# Tuning a helical minibinder against a clostridial DUF1638 protein

How does a binder grip a surface where aromatic and aliphatic side chains lie among carboxylates? Covering the nonpolar groups can favor binding, but covering a charge without giving it a partner has a cost. The DUF1638 domain-containing protein from Clostridia poses this problem to a 91-residue helical minibinder. All structures and changes in binding described here are computational predictions, not experimental observations.

Target sequence: MTKIIACQTIQDEILSILPNNVETKFLKYALHRQPGRLKEKLQEAINETRNHNTILLGYGLCSNSIAGLHSKDKTLVIPRVHDCISILLGSREEYNKKFRQSPGTIYLSKGWIDHGGDPYANYQDYAEQYDEETAQWIIEEEYKNYEQLVFINTEVGDLSKYKDYSRKVANYLDLNYKEVNGSLRMVEKLLNQDWDQDFITVPPEQMVIRNHFM

Starting binder: VSRSSRSEKERRIKRLRQRIEVVLDKVLIKIYMSMADDDEYDQEYQQYVQLMLALDALLGLLADPDDYDDVTDDELDDIEELVRAIFSAVR

This is the structural model for those sequences.
């Protein structure tokens, strides 16, 4: 009996290949802006799971929000990546290769855009919270060392308008626009219990630590 | 000093104070996240606490409009550079 607790940003990809015997719970992307609250909600969801022996986490390290998670009686399984969008690149090795080739890269996907995770949505949120001048300054400082924006094509859903939007975001930041093929490999392996070196398995009574992600 | 020079300094300081508050919010999140780590990350926690104290001191330095004539443009440039460096450290 297995349950997956995952970020909304990868919900569509998970649901597209979900096995019949896996229960789902999706948490809001907005929790990533409040890492303490994300950890609290994840731990609460883990503690409320009653009839499952294994909990899959559709998260990476996610700004250290995952460190400290534990269960008395259940095994936790987590992708060995630093954020949720990297899961869609298909492996830790593929992520590292792309990072070495182009470290100044912003990645977007349909789920990331749908849930307000792109730089232009962030600008709009900051402008509402502060003002337009401050919001512009925040975005300029956050992205000043980036050179390209890459849309990850997972072939789940109709992506044409998301590619168009991603081109506009790239123009907004004065970045080169590119696309890459994503992969459902990591999600598929997580859901089908094919847990190799790209995954972290935390036994009952043990705690997730940052060192697990290496 | 012309009235437009004082008005420009007041506007610059208001903008700078708001940027300090933005970065302070980000530092406070990092402090919270460092508290969630095991004991081997105590140095990181203490580093973020020092950044918080520095930002709070900068807000205090810029708190009283009566003192703004005493703050030079070179000092404001230095503060702006420090705030950007802290932002980069917690980004």
């Amino acid at each position: 009996m297995t349950k997956i607790i995952a970020c909304q940003t990868i919900q569509d990809e998970i649901l597209s290949i979900l096995p019949n015997n896996v229960e789902t719970k999706f948490l809001k992307y907005a929790l990533h802006r409040q890492p303490g609250r994300l950890k609290e909600k994840l731990q609460e969801a883990i503690n409320e799971t009653r009839n499952h022996n294994t909990i899959l986490l559709g998260y990476g390290l996610c700004s250290n929000s995952i460190a400290g998670l534990h269960s008395k009686d259940k095994t936790l399984v987590i992708p060995r990546v630093h954020d949720c969008i990297s899961i869609l690149l298909g492996s830790r090795e593929e992520y590292n290769k792309k990072f070495r080739q182009s470290p100044g890269t912003i990645y977007l996907s349909k789920g990331w855009i749908d849930h307000g995770g792109d730089p232009y949505a962030n600008y709009q949120d900051y402008a509402e919270q502060y003002d337009e001048e401050t919001a512009q300054w925040i975005i300029e400082e956050e992205y000043k060392n980036y050179e390209q924006l890459v849309f990850i094509n997972t072939e789940v859903g109709d992506l044409s308008k998301y590619k168009d939007y991603s081109r506009k975001v790239a123009n907004y930041l004065d970045l080169n626009y590119k696309e890459v093929n994503g992969s459902l490999r990591m999600v598929e392996k997580l859901l089908n219990q094919d847990w190799d070196q790209d995954f972290i398995t935390v036994p009952p009574e043990q705690m997730v630590i940052r060192n697990h992600f290496m | 000093v012309s009235r437009s020079s004082r008005s420009e300094k007041e506007r610059r300081i208001k903008r700078l104070r708001q940027r300090i508050e933005v970065v302070l919010d980000k530092v406070l999140i990092k402090i919270y996240m460092s508290m969630a780590d095991d004991d081997e990350y105590d140095q990181e926690y203490q580093q973020y606490v020092q950044l918080m104290l520095a930002l709070d001191a900068l807000l205090g330095l810029l708190a009283d409009p009566d003192d703004y004539d005493d703050v030079t443009d070179d000092e404001l440039d230095d503060i702006e550079e420090l705030v950007r460096a802290i932002f980069s450290a917690v980004r």

The binder's first helix runs along the target's Tyr126, Tyr130, Trp137 and Ile138, then continues toward its Pro35 and Gly36. The fourth helix and tail lie against the target's Trp137, Ile138, Glu141 and Glu142.

Each trial modifies the best design so far, called the reference, which at first is the starting binder. Substituted residues always belong to the binder, and the partners they contact belong to the target.

## The charged rim and the first helix

Trial 1, Lys26Arg/Glu44Gln/Arg84Phe, alters a set of salt bridges. Lys26 pairs with the target's Glu142 and hydrogen-bonds to its Tyr126, Glu44 pairs with Arg210, and Arg84 with Glu141. The combination is predicted to be severely damaging, with no reliable bound structure. Putting a phenyl ring in place of a carboxylate's partner may be costly, but no single substitution can be blamed.

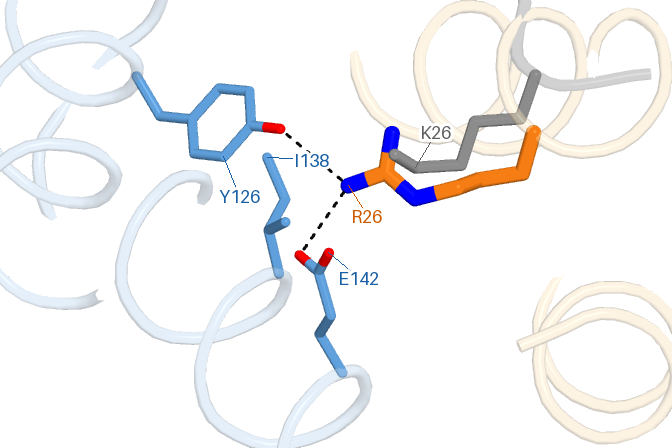
Lys26Arg near the target's Tyr126, Ile138 and Glu142, with the old side chain gray, the new one orange and target residues blue. Only one of the repeated predictions is pictured each time, with dashes for its possible hydrogen bonds; the text goes by what most predictions agree on, which may be fewer bonds.

In trial 2, Met33Asp/Arg91Met, the outgoing Met33 lies against the target's Pro35, Ser63 and Asn64, with a backbone hydrogen bond to Asn64. Arg91 rests on Glu142 and hydrogen-bonds to the backbone of Glu141. The pair is predicted to be tolerated, which leaves the reference unchanged. Asp33 hydrogen-bonds to the Gly36 backbone, Met91 lies along both glutamates, and the binder's Gln18 loses its hydrogen bond to Thr134. Gains and losses may roughly cancel.

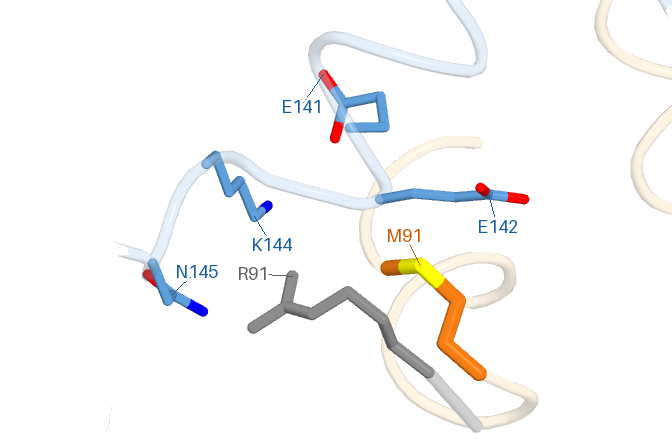
Arg91Met beside the target's Glu141, Glu142, Lys144 and Asn145.

Trial 3, Val22Ala/Arg91Val, shortens both that tail residue and a valine that contacts the target's Tyr130 and Ile138. This too is predicted to be tolerated, without displacing the reference. Ala22 reaches the same partners, Val91 touches Glu142, and the binder's Ser88 gains a hydrogen bond to Lys144. A methyl group appears sufficient at position 22.

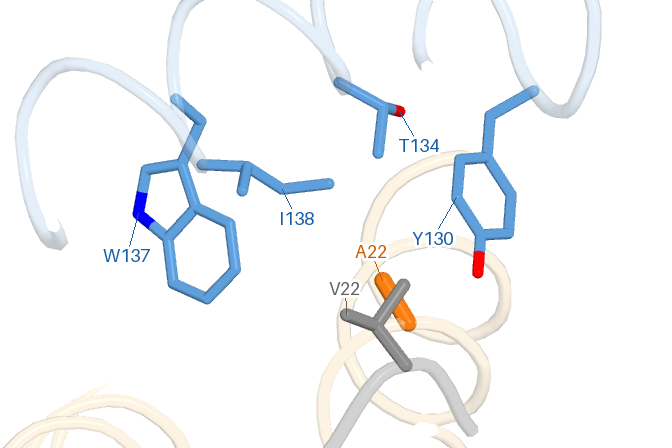
Val22Ala among the target's Tyr130, Thr134, Trp137 and Ile138.

Gln18Leu/Val22Met, trial 4, lengthens the side chain facing Tyr130 and Ile138 and replaces the glutamine that lies against and hydrogen-bonds to the target's Thr134. The variant is predicted to be strongly damaging, and its placement on the target becomes uncertain. Leucine cannot make the hydrogen bond, and methionine may crowd a space that alanine already serves.

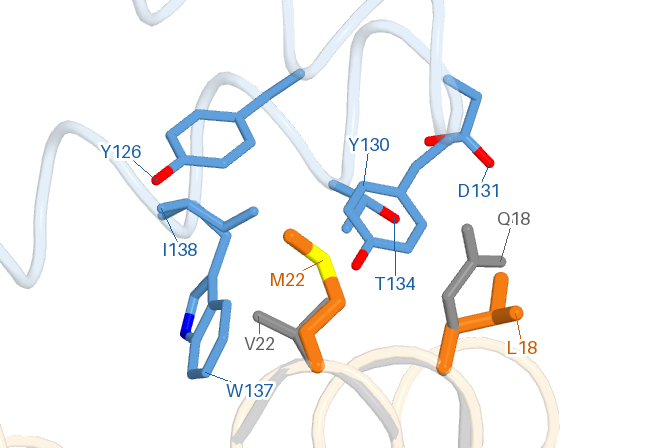
Gln18Leu/Val22Met laid onto the earlier design's pose, with the target's Tyr126, Tyr130, Asp131, Thr134, Trp137 and Ile138.

## The end of the first helix, the loop and the tail

Trial 5 is Glu40Pro/Glu44Gln. Glu40, in a loop, has no persistent partner, whereas Glu44 forms the salt bridge with the target's Arg210. These substitutions are predicted to be tolerated and are not kept. Neither new residue holds a contact, though the binder's Arg91 gains a hydrogen bond to the Glu142 backbone. The Arg210 bridge seems dispensable, which shifts suspicion in trial 1 toward positions 26 and 84.

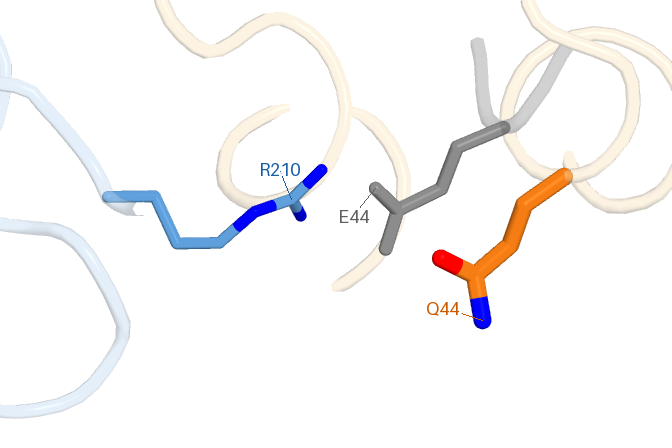
Glu44Gln opposite the target's Arg210.

Asp37 also pairs with Arg210, and trial 6 changes it through Asp37Leu/Pro65Ala/Arg91Met. Pro65 has no lasting target contact, and Arg91 sits at Glu141 and Glu142. The set is predicted to be tolerated, so the reference stands. Leu37 settles against Asn64, Ala65 stays out of contact, and Met91 again covers the glutamates. The binder's Tyr41 now hydrogen-bonds to Arg210, perhaps offsetting the lost bridge.

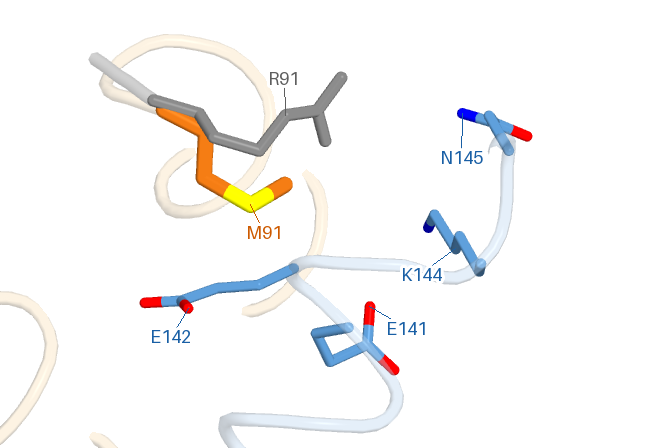
Arg91Met with the target's Glu141, Glu142, Lys144 and Asn145.

Trial 7, Arg19Ala/Glu40Asp/Arg91His, changes an arginine lying on the target's Trp137, the uninvolved loop glutamate, and the tail arginine beside Glu141 and Glu142. It is predicted to be heavily damaging, and no dependable complex emerges. Alanine would leave part of the indole ring uncovered, a plausible cost, although a poor fit of histidine in the tail could also contribute.

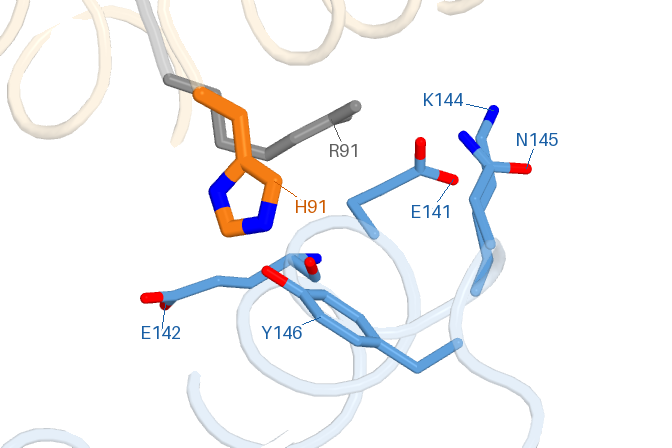
Arg91His near the target's Glu141, Glu142, Lys144, Asn145 and Tyr146.

In trial 8, Tyr32Trp/Arg91Tyr replaces a tyrosine resting on the target's Gly36, along with the same tail arginine. The exchange is predicted to be very damaging, again leaving the binding geometry unresolved. Tryptophan may be too bulky so close to the target's backbone. Alternatively, position 91 may accept aliphatic side chains more readily than rings.

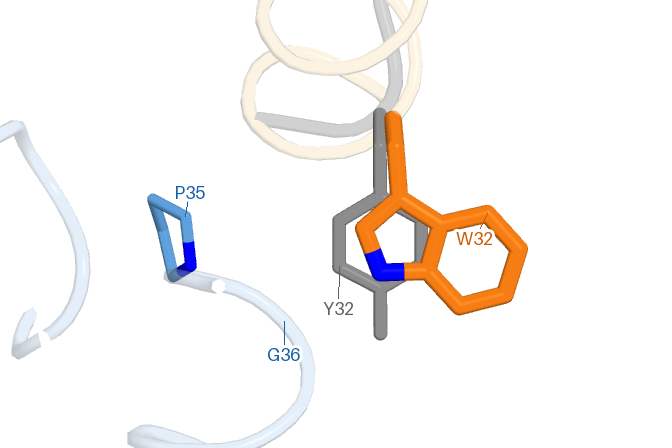
Tyr32Trp laid onto the earlier design's pose, next to the target's Pro35 and Gly36.

Trial 9, Tyr32Thr/Asp37Trp, removes the ring over Gly36 and the aspartate paired with Arg210. The result is predicted to be tolerated and is not adopted. Thr32 only grazes Gly36, while Trp37 reaches the target's Ala67, Gly68 and Met207. Adding nonpolar contact at this edge brings no net predicted benefit here.

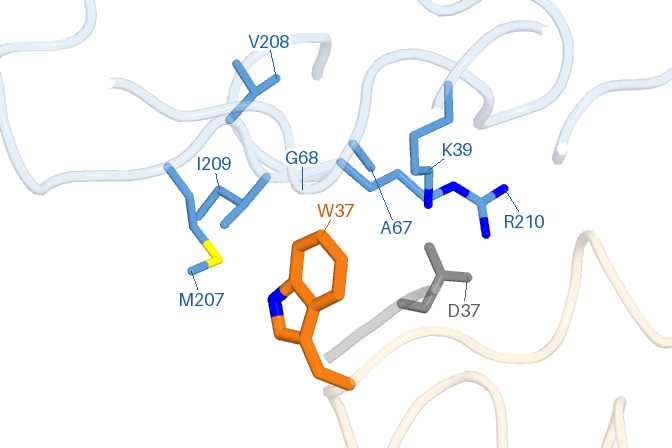
Asp37Trp with the target's Lys39, Ala67, Gly68, Met207, Val208, Ile209 and Arg210.

## Around the target's Tyr130 and Trp137

Trial 10 combines Gln18Arg/Arg91Met, replacing the glutamine on the target's Thr134 and the arginine at its Glu141 and Glu142. The pair is predicted to be advantageous and becomes the reference. Arg18 forms a salt bridge with Asp131, and Met91 lies against both glutamates. Since Met91 also appears in neutral variants, the new charge pair is the likelier contributor, though it is not tested alone.

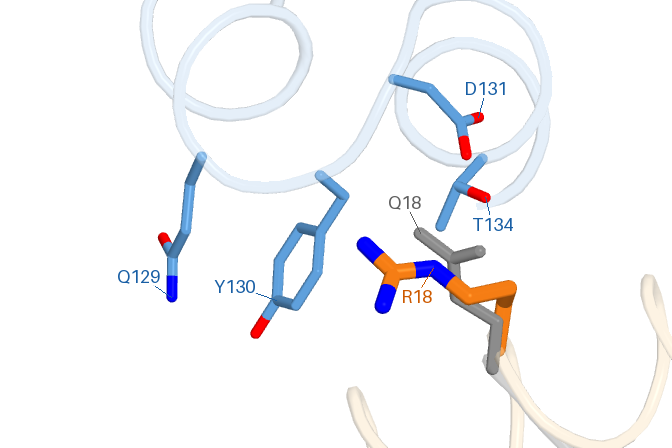
Gln18Arg near the target's Gln129, Tyr130, Asp131 and Thr134.

In this reference, Val22 touches the target's Tyr130, Trp137 and Ile138, and Asp37 hydrogen-bonds to Asn64. Trial 11 introduces Val22Ile/Asp37His, which is predicted to be damaging and is discarded. Ile22 keeps Tyr130 and Ile138 but not Trp137, and His37 merely brushes Asn64. The binder's Ser88 gains a bond to Lys144, but Arg15 loses its packing on Glu133, Asp25 its bond to Tyr130, and Met91 its contact with Glu141. The larger isoleucine may nudge the helix out of place.

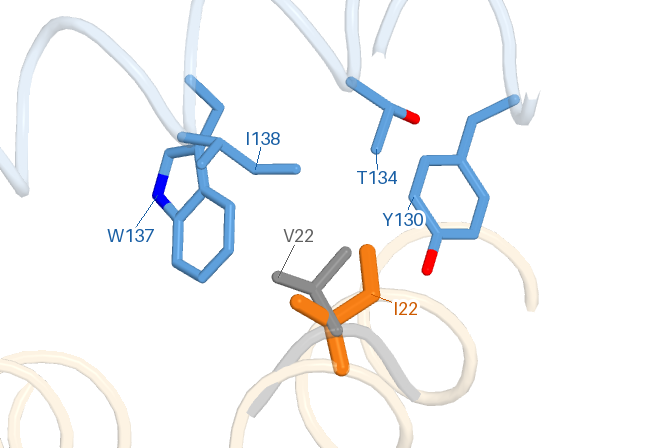
Val22Ile among the target's Tyr130, Thr134, Trp137 and Ile138.

Trial 12, Val23Lys/Ile29Thr, puts polar groups where Val23 lightly touches the target's Trp137 and Ile29 rests on its Pro35. The change is predicted to be severely damaging, with no trustworthy bound arrangement. Both partners offer nonpolar rings, which probably suit hydrocarbon better than an ammonium or hydroxyl group.

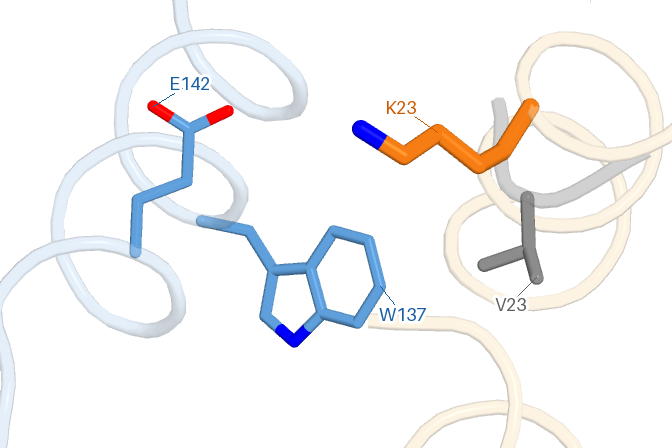
Val23Lys laid onto the earlier design's pose, with the target's Trp137 and Glu142.

Asp25 hydrogen-bonds to the target's Tyr130, while Tyr41 has no regular partner. Asp25Arg/Tyr41Phe, trial 13, is predicted to be tolerated and leaves the reference in place. Arg25 keeps a hydrogen bond to Tyr130 and also lies against it, and Phe41 remains unengaged. The binder's Arg18 adds contact with Thr134, and Phe87 with Glu142. A tyrosine hydroxyl can both donate and accept hydrogen bonds, which may explain why either charge works.

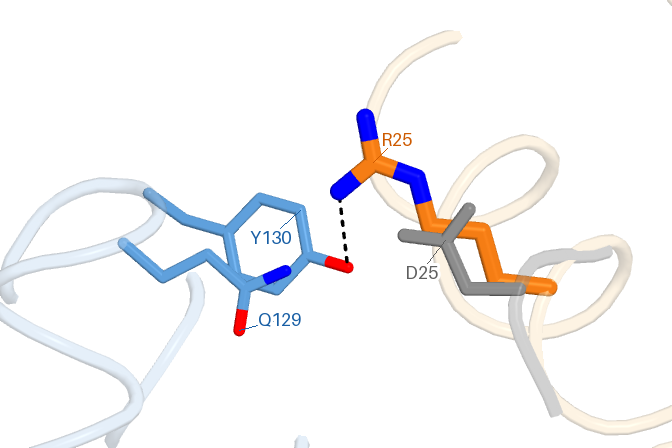
Asp25Arg beside the target's Gln129 and Tyr130.

Trial 14, Ala36Val/Phe87Trp, enlarges an alanine that skims the target's Lys39 and a phenylalanine seated on its Trp137, Ile138 and Glu141. It is predicted to be damaging and is dropped. Val36 has no stable contact, and Trp87 retains only Ile138. The binder shifts, separating Val22 from Trp137 and Lys26 from Tyr126 and Glu142. The indole probably fits poorly in the space the phenyl ring occupies.

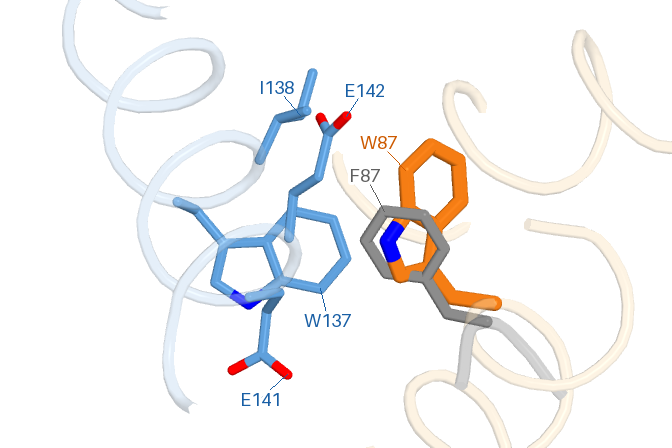
Phe87Trp against the target's Trp137, Ile138, Glu141 and Glu142.

With Arg18Asp/Asp25Phe, trial 15 removes the salt bridge to the target's Asp131 and the hydrogen bond to its Tyr130. The pair is predicted to be tolerated, and the reference is retained. Asp18 rests on Tyr130, close to the like charge of Asp131, while Phe25 just reaches Arg33. The binder moves, weakening its coverage of Trp137 and Glu141, but Arg19 now pairs with Glu133, Asp37 pairs with Arg210, and Met33 touches Ser63. This rearrangement may compensate, so the Asp131 bridge does not appear essential.

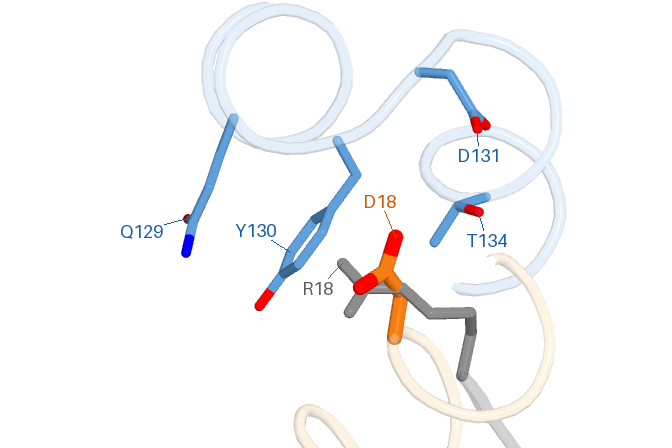
Arg18Asp near the target's Gln129, Tyr130, Asp131 and Thr134.

## From the target's Tyr126 to its Pro35

Trial 16 is Lys26Phe/Met33Ser/Ser88His. Lys26 bonds to the target's Tyr126 and Glu142, Met33 lies against Pro35, Asn64 and Ser65, and Ser88 has no consistent partner. Together they are predicted to be advantageous, and all three enter the reference. Phe26 packs against Tyr126 and Ile138, His88 hydrogen-bonds to Glu141, and Ser33 lightly meets Gln34, Pro35 and Gly36.

Elsewhere, the binder's Arg18 gains contact with Thr134 and a hydrogen bond to the Tyr130 backbone, and Phe87 reaches Glu142. Lost are the Arg15 bridge to Glu133, the Val22 contact with Trp137, and the Met91 contact with Glu141. Nonpolar burial at position 26 may outweigh an exposed salt bridge, but the substitutions share the credit.

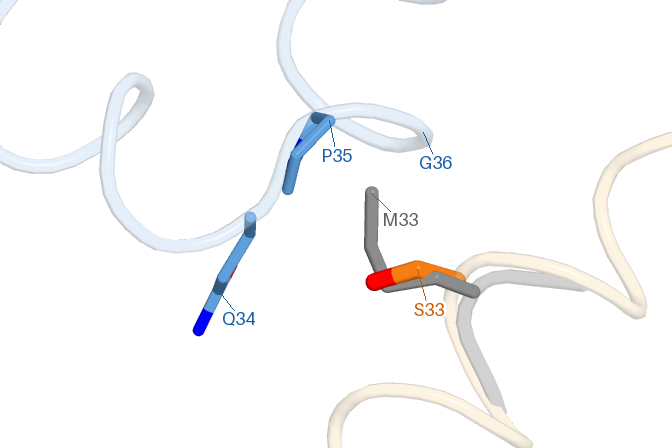
Met33Ser with the old binder laid onto the new pose, beside the target's Gln34, Pro35 and Gly36.

Trial 17, Val22Ala/Tyr32Asp, trims the valine on the target's Tyr130 and Ile138 and replaces a tyrosine that now has no steady partner. The pair is predicted to be advantageous and is carried forward. Ala22 touches Tyr130, and Asp32 grazes Gly36. Salt bridges form between the binder's Arg15 and the target's Glu133, and between Glu44 and Arg210, while Arg18 gives up its recently gained contacts. Smaller side chains may let the helix settle better, though the contacts do not clearly explain the gain.

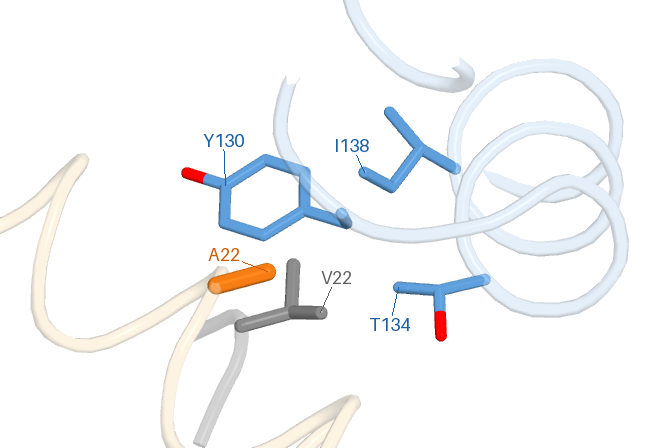
Val22Ala near the target's Tyr130, Thr134 and Ile138.

## The resulting interface

The best design overall carries Gln18Arg/Val22Ala/Lys26Phe/Tyr32Asp/Met33Ser/Ser88His/Arg91Met. It is predicted to be a large improvement on the starting binder, with a confidently modelled interface.

Its sequence: VSRSSRSEKERRIKRLRRRIEAVLDFVLIKIDSSMADDDEYDQEYQQYVQLMLALDALLGLLADPDDYDDVTDDELDDIEELVRAIFHAVM

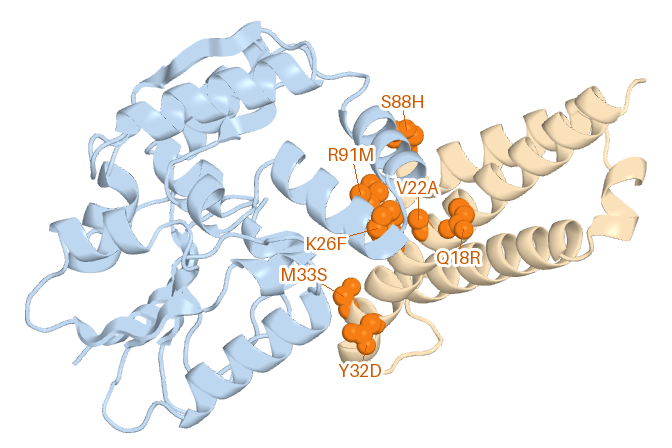
The final complex, with the target pale blue, the binder pale orange and side chains that differ from the start as orange spheres.

The predictions favor a closely fitted nonpolar center. The binder's Phe26 and Phe87 cover the target's Tyr126, Trp137 and Ile138, with Arg19 and Val23 also on Trp137 and a small residue at position 22 against Tyr130. Around this center they favor partners for the target's carboxylates: Arg15 for Glu133, Arg18 for Asp131, and Arg84 and His88 for Glu141. Position 25 hydrogen-bonds to Tyr130 with either charge, small polar residues suit positions 32 and 33, and the contacts with Arg210 appear optional.

The models discourage extra bulk at positions 22, 32 and 87, rings at 91, polar replacements at 23 and 29, and loss of the arginines at 19 and 84. Each warning comes from combined substitutions and remains an inference. On this surface, fit appears to matter more than side-chain size or the preservation of every salt bridge.